Student: The target is a KH domain-containing protein from Candidatus Aenigmatarchaeota archaeon, and the binder is an antibody Fv, each chain numbered sequentially from its first residue.
Target sequence: MRVFDKGMLHLISIFELVTGVAPMDCIDEPEKTYFVVDKKKMGAVLANKGKKIKTLENHIRKRVVIFSYQESVEEFLKEAISDTIKLKEAEDKSLKIFVSAHDSKKVKGDGDAIKSFLGRLYNVEDVVFRR
Starting heavy and light chains: VH: EVQLQQSGPELVKPGASVKISCKASGYTFTYQIINWMKQSPEKSLEWIGEIILDLGLTTDNQKFKAKATLTVDKSSSTAYMQLKSLTSEDSAVYYCARLLDGYWGQGTSVTVSS VL: DIVLTQSPASLAVSLGQRATISCRASESPPRGSINFEQWYQQKPGQPPKVLIYAASKLASGVPARFSGSGSGTDFSLNIHPVEEDDIAMYFCQQLVGFLTTFGGGTKLEIK

The two are predicted to dock like this:
Amino acid sequence: MRVFDKGMLHLISIFELVTGVAPMDCIDEPEKTYFVVDKKKMGAVLANKGKKIKTLENHIRKRVVIFSYQESVEEFLKEAISDTIKLKEAEDKSLKIFVSAHDSKKVKGDGDAIKSFLGRLYNVEDVVFRR
Amino acid sequence: EVQLQQSGPELVKPGASVKISCKASGYTFTYQIINWMKQSPEKSLEWIGEIILDLGLTTDNQKFKAKATLTVDKSSSTAYMQLKSLTSEDSAVYYCARLLDGYWGQGTSVTVSS
Amino acid sequence: DIVLTQSPASLAVSLGQRATISCRASESPPRGSINFEQWYQQKPGQPPKVLIYAASKLASGVPARFSGSGSGTDFSLNIHPVEEDDIAMYFCQQLVGFLTTFGGGTKLEIK
């Protein structure tokens, strides 16, 4: 079950007011706030070259990162990271996500949030990034 | 401590307008969402809408869209609700609140009488 | 539109006994939506005071004899043991997306 503190619920409300779209999940970090949005709603959220998201960023004084909710873990990861990722389930049941050197910077910045959303939205708990 | 201070009681004639204020102080965030509610004697609480103090963006209950207008003065951290074309059906106590935080204003009584 | 049906509308309970107030939503929240349930106490001439937030979490300064359970379509407030100070109106509230709905209220009295 997803747990929301008052701060996250407040951010969710602001997101909805600014974009007109209810997000599916939110994770707030010191430097960034992450939202997950239904793939069918991504066009509305990002319309006009992301003007609504820039308004939100200016208001909360923090970067905003939007992930698209997908029907599968692989699709989610490809949208969140890159089409070049490779997935492998290890013997210990952990999910290993192999990323290119090109994509390593994105994983360094967003990896913890991505792992958390995999647990919260897809029930995937043991996630490890590899090169 | 967060406080929401509302303007005082209003006694008005049918057809008039009234503007209720809600001044926010004691911030816990750089941005605040103020909700407005109506409570009439024969009815429960009704949600009128909400406004972001910094942006002036609103979400309105469609039932109240023609009746109520929500605005803000950013410089004084004050939200306003204007009720127009008043009838006896509009006689109620009106509250502003930060619903997620549980902070409520003291209420503003509006009485519409001829 | 979601309607919250609160029952009973009026409840008379002996001191020291249990009071249970129920709230039912007319629709389940959409799958994957974020929702938020609260319970309020309101005494005459005062604004509502939050008792329970997030369906079951006790608000600061509220006695432990208040508890909440359930979520989504069915949630309830429990008061045990009922004390004289508990004479008041009680309201449920649900937030789904950016829309807020209140229940019709329950008057609690001591018999």
């Amino acid at each position: 079950m997803r747990v929301f503190d008052k701060g996250m619920l407040h951010l969710i409300s602001i997101f909805e007011l600014v974009t007109g779209v209810a997000p599916m999940d939110c994770i707030d970090e010191p430097e960034k706030t992450y939202f997950v949005v239904d793939k069918k709603k991504m066009g509305a959220v990002l319309a006009n070259k992301g003007k609504k998201i820039k308004t939100l960023e200016n208001h909360i004084r923090k970067r905003v990162v939007i992930f698209s909710y997908q029907e599968s873990v692989e699709e989610f990861l490809k949208e969140a990271i890159s089409d070049t990722i490779k997935l492998k389930e290890a013997e210990d049941k952990s999910l290993k996500i192999f990323v290119s050197a090109h994509d390593s910077k994105k994983v360094k910045g967003d990896g913890d949030a991505i792992k958390s959303f995999l647990g919260r939205l897809y029930n995937v708990e043991d996630v490890v990034f590899r090169r | 401590e967060v406080q929401l201070q509302q303007s005082g009681p209003e006694l008005v004639k049918p057809g008039a307008s009234v503007k209720i204020s809600c001044k926010a102080s004691g911030y816990t965030f750089t941005y605040q969402i103020i909700n407005w509610m109506k409570q009439s004697p024969e009815k429960s609480l009704e949600w009128i809408g909400e406004i972001i103090l910094d942006l002036g963006l609103t979400t309105d209950n469609q039932k109240f869209k023609a009746k109520a207008t929500l605005t803000v003065d950013k410089s004084s951290s004050t939200a306003y609700m204007q009720l127009k074309s008043l009838t006896s059906e509009d006689s109620a106590v009106y509250y502003c609140a930060r619903l997620l935080d549980g902070y409520w204003g003291q209420g503003t009584s509006v009485t519409v009488s001829s | 539109d979601i309607v919250l049906t609160q029952s009973p509308a009026s409840l008379a309970v002996s001191l020291g006994q249990r009071a249970t107030i129920s709230c039912r939503a007319s629709e389940s929240p959409p799958r994957g939506s974020i929702n938020f349930e609260q319970w309020y106490q309101q005494k005459p001439g005062q604004p509502p005071k939050v008792l329970i937030y997030a369906a079951s979490k006790l608000a600061s300064g509220v006695p432990a004899r208040f508890s909440g359970s359930g979520s989504g379509t069915d949630f309830s407030l429990n008061i045990h043991p009922v004390e004289e100070d508990d004479i008041a109106m009680y309201f449920c509230q649900q937030l789904v997306g950016f829309l807020t709905t209140f229940g019709g209220g329950t008057k609690l009295e001591i018999k």

Tutor: Everything we discuss, structures and outcomes alike, is computed from how a model rates the interface; none of it is measured.

Student: The first step changes three heavy-chain residues together: p.Tyr31Met and p.Gln32Tyr in CDR-H1, and p.Thr59Trp in CDR-H2. Does this variant outperform the incumbent, here the starting design, at binding?

Tutor: No, the two are predicted to perform alike, so the starting design stays. Heavy Tyr31 lies against target His10, Leu11, Ile14, His59 and Ile60. Met31 keeps only Ile14, His59 and Ile60. Residue 32 has no steady contact before or after, and residue 59 only grazes target Leu17 either way, even as a large Trp. One inference is that the wide contact of Tyr31 isn't essential, though with three substitutions at once, one effect could mask another.

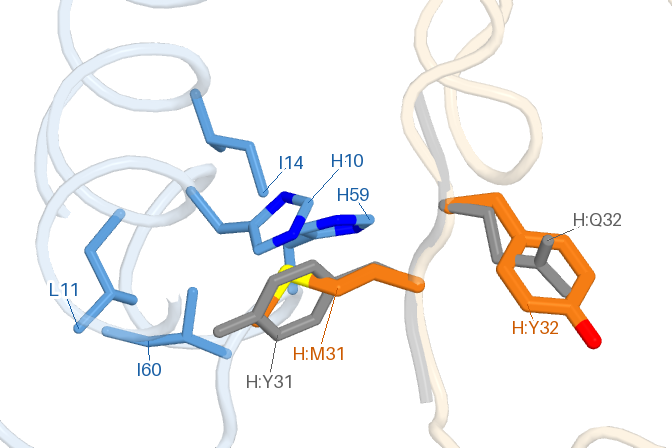
Heavy p.Tyr31Met, p.Gln32Tyr and p.Thr59Trp, with the old side chains in gray, the new ones in orange and target His10, Leu11, Ile14, His59 and Ile60 in blue. The close-ups each come from a single predicted structure, whose polar contacts are dashed; some don't hold up in repeat predictions, and the text doesn't count them.

Student: The next step combines heavy p.Phe29Tyr in CDR-H1, heavy p.Asp101Ser in CDR-H3 and light p.Gly97Asn in CDR-L3. Does the variant still hold onto the target as well as before?

Tutor: No, it is predicted to hold on less well, and the starting design remains the incumbent. In that design, heavy Phe29 has no steady contact, heavy Asp101 lightly touches target Lys6, and light Gly97 lightly touches target Glu16. The variant's modelled placement is too uncertain to read new contacts from. Losing a negative charge near Lys6 is a possible cause, but this step can't separate it from the other two changes.

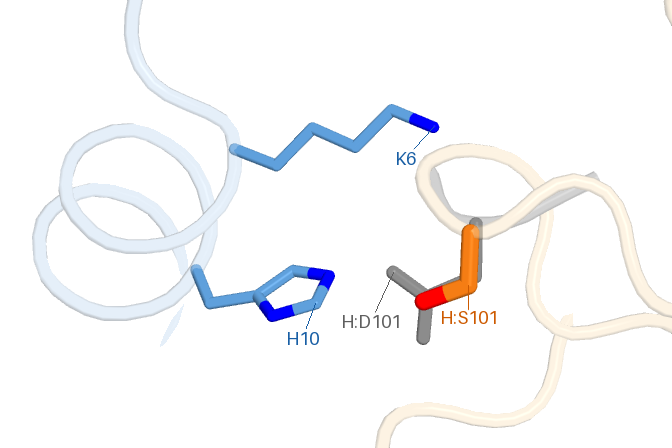
Heavy p.Asp101Ser, shown with target Lys6 and His10.

Student: Now a single substitution in CDR-L1, light p.Gly32Ser. What is the expected binding outcome relative to the incumbent?

Tutor: Likely comparable, so the incumbent doesn't change. The backbone of light Gly32 hydrogen-bonds to target Arg2. With Ser32 that bond is gone from the model, and only light touches on target Pro23, Met24 and Asp38 replace it. The inference is that this one hydrogen bond contributes little by itself to the predicted binding.

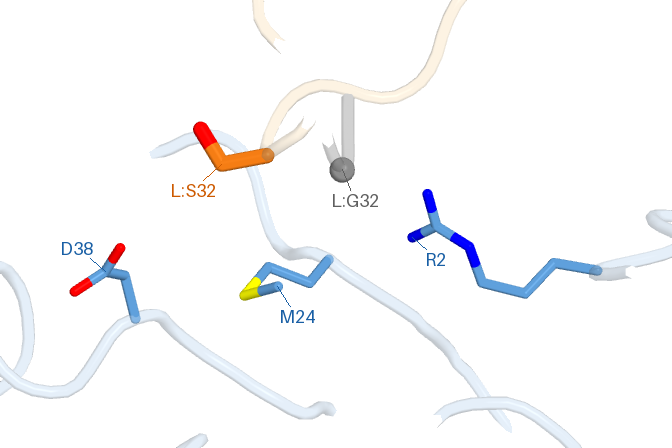
Light p.Gly32Ser, shown with target Arg2, Met24 and Asp38.

Student: In CDR-H2, take heavy p.Glu50Tyr. Does it outperform the incumbent at binding?

Tutor: No, it is predicted to underperform, and Glu50 stays. The carbon chain of Glu50 rests against target Leu17. Tyr50 has no reliable modelled position, so its contacts can't be compared. Tyr is bulkier and aromatic, and perhaps this spot has no room for it; that is only an inference.

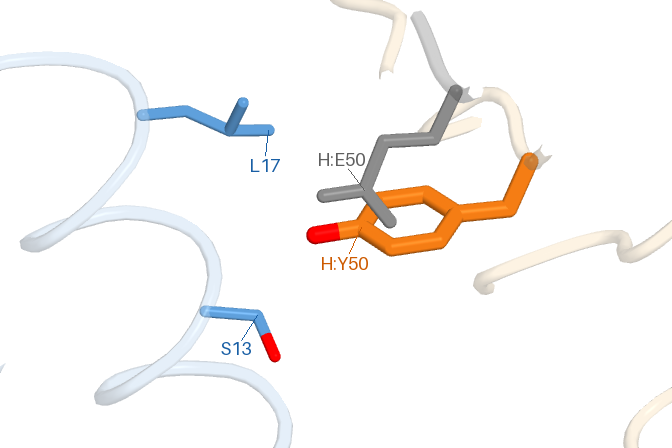
Heavy p.Glu50Tyr, shown with target Ser13 and Leu17.

Student: Heavy Asp101 comes up again, this time alone, as p.Asp101Ala. Does the variant still hold onto the target as well as before?

Tutor: No, the model expects it to hold on less well, and Asp101 is retained. Its contact with target Lys6 is slight, but acid and lysine carry opposite charges, and Ala has no charge to offer. That attraction is a reasonable inference for why Asp suits this position. It also fits the earlier step with Ser101, although that one included other changes. The pose with Ala101 is itself uncertain.

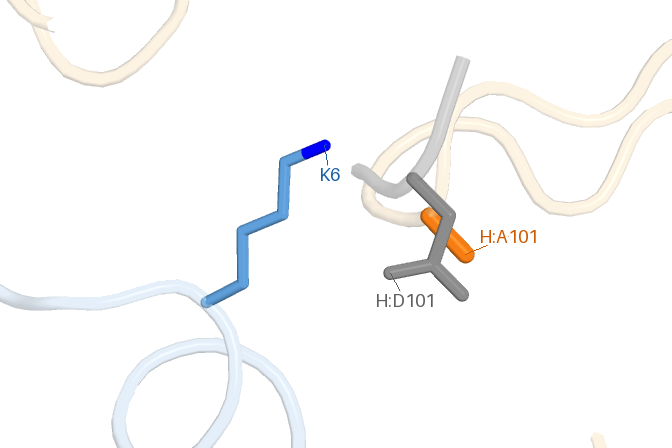
Heavy p.Asp101Ala, shown with target Lys6.

Student: Heavy Phe29 also returns alone, as p.Phe29Gln. What is the expected outcome relative to the incumbent?

Tutor: Likely comparable, so Phe29 stays by default. Neither Phe29 nor Gln29 makes a steady contact with the target. A side chain that doesn't meet the target can plausibly switch from aromatic to polar with little effect on binding.

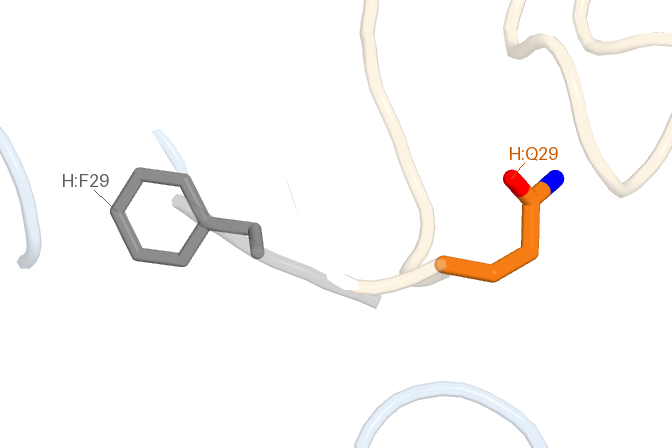
Heavy p.Phe29Gln, with the old binder laid onto the new pose and no target residue close enough to be drawn.

Student: Back to the tip of CDR-H1, with heavy p.Tyr31Lys. Does it outperform the incumbent at binding?

Tutor: Yes, it is predicted to outperform, and Lys31 joins the incumbent. The contacts don't make the reason obvious. Tyr31 touches five target residues, while Lys31 keeps only His59 and brings its positive charge near that of target Arg61, which should be mildly unfavorable. One gain appears next door: heavy Ile52 now reaches His59 as well. Perhaps the slimmer Lys makes room for that, but this is an inference.

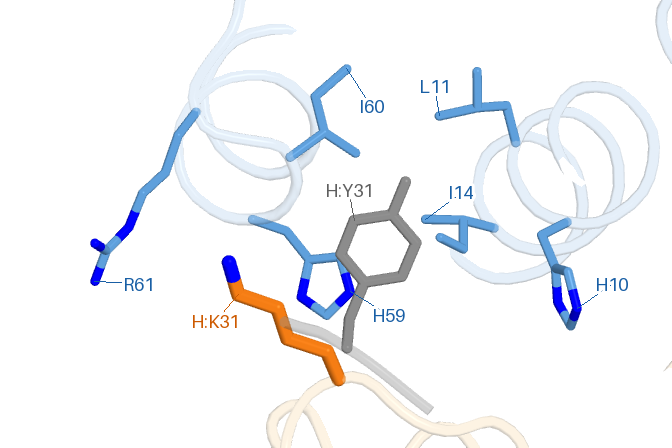
Heavy p.Tyr31Lys, shown with target His10, Leu11, Ile14, His59, Ile60 and Arg61.

Student: Two positions along in CDR-H1 is heavy p.Ile33Arg. Does this variant still hold onto the target as well as before?

Tutor: No, it is predicted to hold on far less well, and Ile33 stays. Ile33 sits against target Ser13, Ile14 and Leu17, a largely greasy patch. Arg is long and charged, and the likely inference is that burying it there costs more than it returns. The model doesn't settle on a trustworthy pose for it.

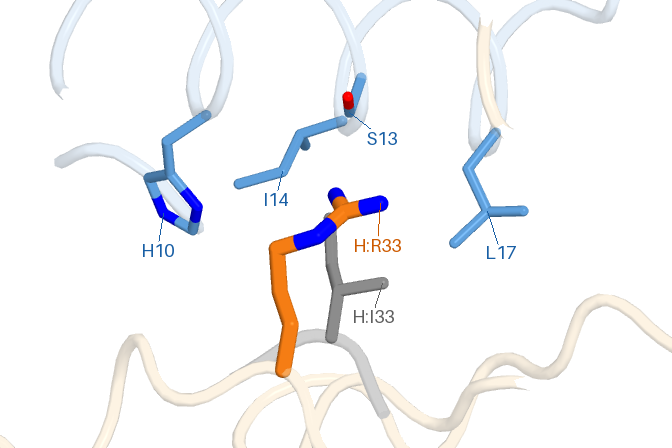
Heavy p.Ile33Arg, shown with target His10, Ser13, Ile14 and Leu17.

Student: The next step joins heavy p.Asp54Glu in CDR-H2 with light p.Ile34Val in CDR-L1 and light p.Ala59Glu in CDR-L2. What is the expected binding outcome relative to the incumbent?

Tutor: Likely improved, so all three substitutions are carried forward. Heavy Glu54 keeps what Asp54 has, a hydrogen bond to target His59 and contact along it. Light Val34 still nestles against target Phe4, Ile12 and Met24 but gives up Pro23. The clearest new feature is at light 59, where Ala touches nothing steadily and Glu forms a salt bridge with target Lys6. That pairing of opposite charges plausibly helps, but the step doesn't isolate it.

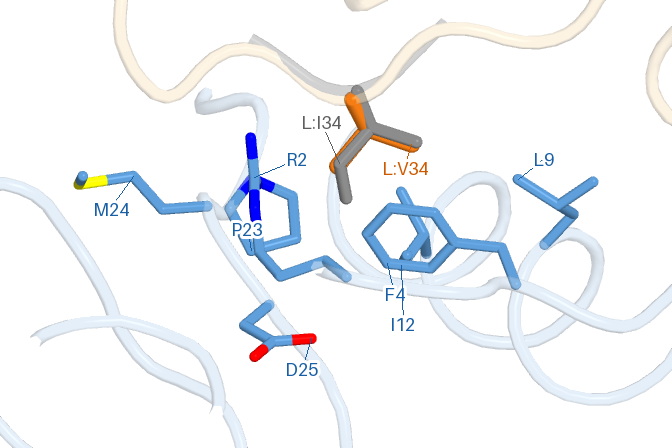
Light p.Ile34Val, shown with target Arg2, Phe4, Leu9, Ile12, Pro23, Met24 and Asp25.

Student: Three heavy-chain substitutions follow: p.Leu55Ser and p.Thr59Tyr in CDR-H2, and p.Leu100Tyr in CDR-H3. Does the variant outperform the incumbent at binding?

Tutor: No, it is predicted to underperform by a wide margin, and none of the three is kept. In the incumbent, Leu55 covers target Thr55 and His59, Thr59 now hydrogen-bonds to target Glu16, and Leu100 lies on target Leu9 and His10. Swapping Leu55 for small, polar Ser probably gives up greasy contact. Still, the three can't be ranked, and the new pose is too doubtful to show what replaces them.

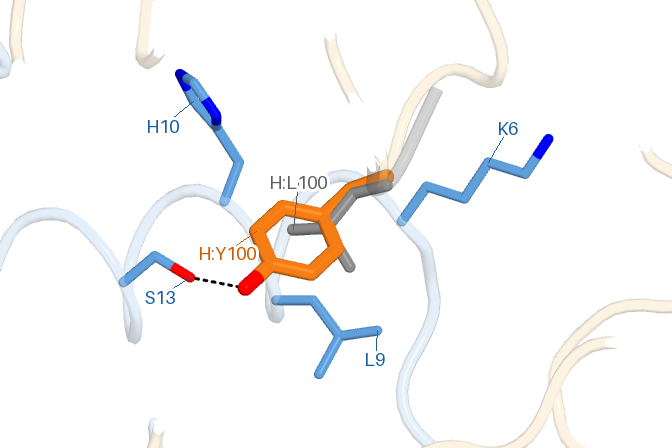
Heavy p.Leu100Tyr, shown with target Lys6, Leu9, His10 and Ser13.

Student: This step pairs heavy p.Glu54Asp with two light-chain substitutions, p.Tyr53Trp in the framework and p.Lys57Tyr in CDR-L2. Does it still hold onto the target as well as before?

Tutor: No, it is expected to hold on far less well, so Glu54, Tyr53 and Lys57 remain. Heavy Asp54 keeps the hydrogen bond to target His59 but loses the packing, as a shorter side chain might. Light Trp53 still covers target Lys6 and adds Asp5, while residue 57 just grazes target Val3 in both versions. Elsewhere, heavy Thr59 loses its hydrogen bond and contact with target Glu16. Which substitution is to blame remains open.

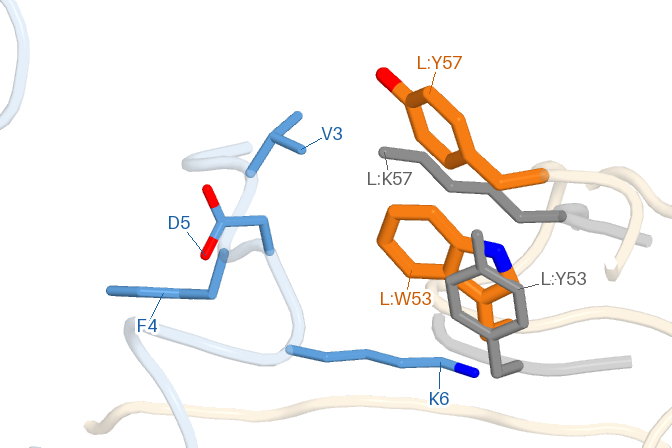
Light p.Tyr53Trp and p.Lys57Tyr, shown with target Val3, Phe4, Asp5 and Lys6.

Student: Heavy p.Ile52Leu is a subtle swap in CDR-H2. What is the expected outcome relative to the incumbent?

Tutor: Likely improved, and Leu52 becomes part of the incumbent. Both side chains rest on target Ile14, Leu17 and His59, so the contact list doesn't explain the gain. Leu and Ile are equally greasy but branch differently; a slightly better fit is possible, no more than that.

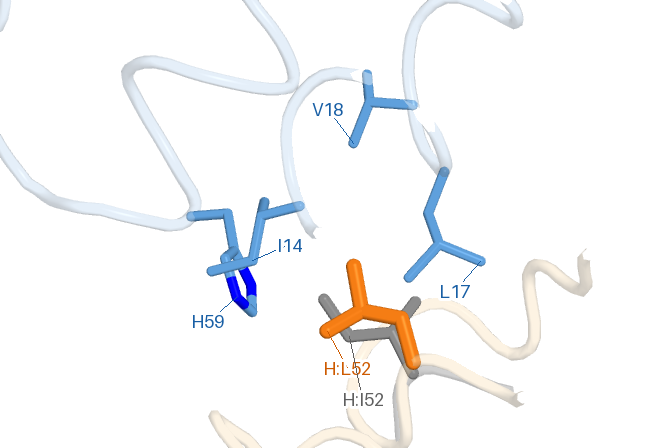
Heavy p.Ile52Leu, shown with target Ile14, Leu17, Val18 and His59.

Student: In CDR-L1 there is light p.Asn35Met. Does it outperform the incumbent at binding?

Tutor: No, they are predicted to perform alike, and Asn35 stays. Either side chain makes only a glancing contact with target Phe4. With so little touching, trading a polar group for a greasy one plausibly changes little.

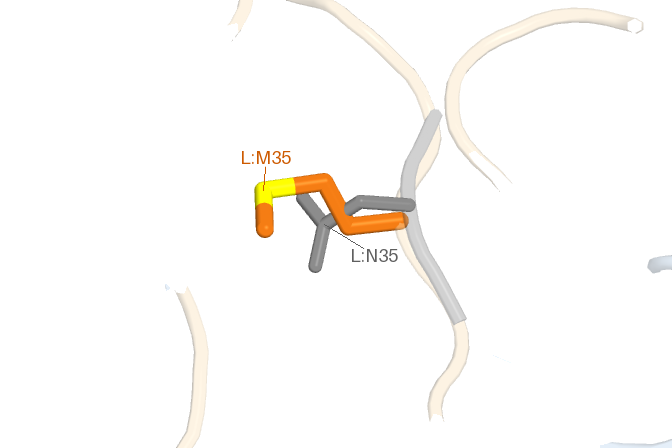
Light p.Asn35Met, with no target residue close enough to be drawn.

Student: Another combination: heavy p.Thr59Ser in CDR-H2, light p.Glu59Lys in CDR-L2 and light p.Phe98Ile in CDR-L3. Does the variant still hold onto the target as well as before?

Tutor: No, the prediction is a much weaker hold, and the incumbent keeps all three original residues. Heavy Ser59 loses the hydrogen bond to target Glu16 and only brushes Leu17. Light Lys59 turns a salt bridge with target Lys6 into two positive charges side by side, which should repel. Light Ile98 still touches Glu16, adds Ser13 and gains a backbone hydrogen bond to Glu16, so its contacts don't look poorer. The charge reversal is a natural suspect, but not an isolated one.

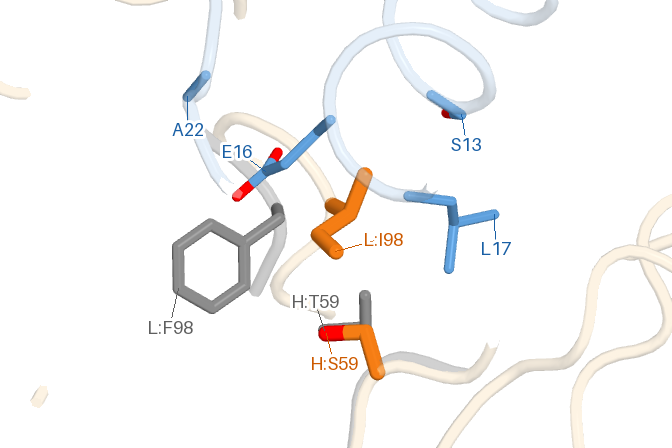
Light p.Phe98Ile and heavy p.Thr59Ser, shown with target Ser13, Glu16, Leu17 and Ala22.

Student: Then heavy p.Leu53Pro, also in CDR-H2. What is the expected outcome relative to the incumbent?

Tutor: Likely comparable, so Leu53 stays. Neither Leu53 nor Pro53 has a steady contact with the target. Neighboring heavy Leu55 picks up target Thr55, yet that brings no predicted gain.

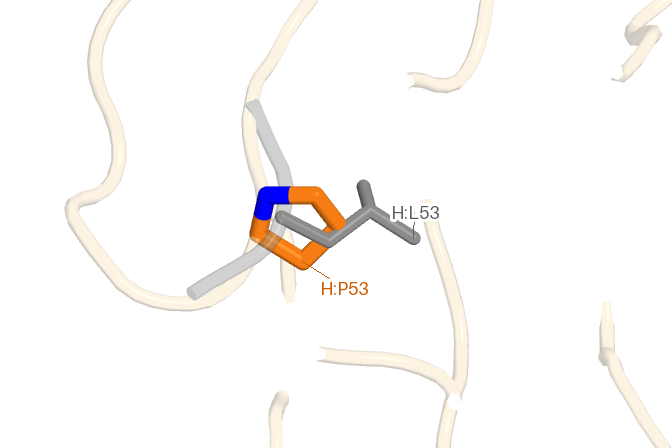
Heavy p.Leu53Pro, with no target residue close enough to be drawn.

Student: Which design stands as the overall best?

Tutor: The incumbent from the Ile52Leu step. It carries heavy p.Tyr31Lys, p.Ile52Leu and p.Asp54Glu with light p.Ile34Val and p.Ala59Glu, and is predicted to bind far better than the starting design, with a confidently modelled interface.
Final heavy and light chains: VH: EVQLQQSGPELVKPGASVKISCKASGYTFTKQIINWMKQSPEKSLEWIGEILLELGLTTDNQKFKAKATLTVDKSSSTAYMQLKSLTSEDSAVYYCARLLDGYWGQGTSVTVSS VL: DIVLTQSPASLAVSLGQRATISCRASESPPRGSVNFEQWYQQKPGQPPKVLIYAASKLESGVPARFSGSGSGTDFSLNIHPVEEDDIAMYFCQQLVGFLTTFGGGTKLEIK

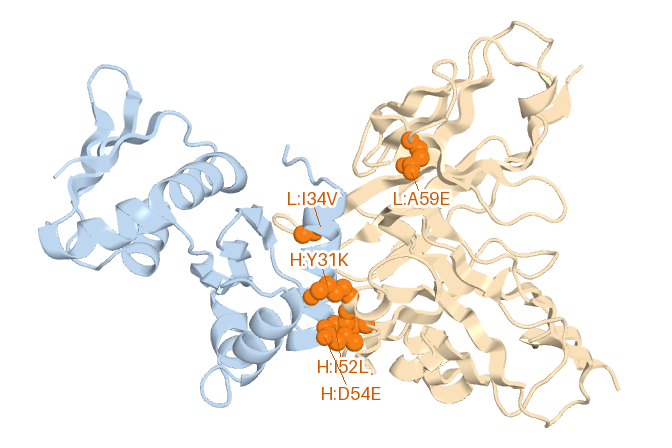
The whole final complex, with the target in pale blue, the binder in pale orange and the side chains that differ from the start as orange spheres.

Student: So what does this target want from a binder?

Tutor: The predictions favor a greasy heavy-chain center: Ile33, Leu52 and Leu100 against target Leu9, His10, Ile14 and Leu17. Arg at 33 is strongly disfavored. Leu55 and Leu100 look worth keeping, though their replacements are tried only together.

Around that center, polar and charged partners matter. Heavy Lys31 is favored over Tyr and hydrogen-bonds to the backbone of target His59 in the final model. Heavy Glu54 meets His59 too, and heavy Thr59 meets Glu16; changes at both fare badly in the later combinations, without proof of which counts. Heavy Glu50 is favored over Tyr.

Near target Lys6, acids suit best: heavy Asp101, whose loss to Ala alone is unfavorable, and probably light Glu59. Avoid placing a positive charge there. On the light chain, a modest greasy residue such as Val34 fits beside target Phe4, Ile12 and Met24. Heavy 29 and 53 and light 35, which barely meet the target if at all, tolerate the single changes tried and offer little to gain.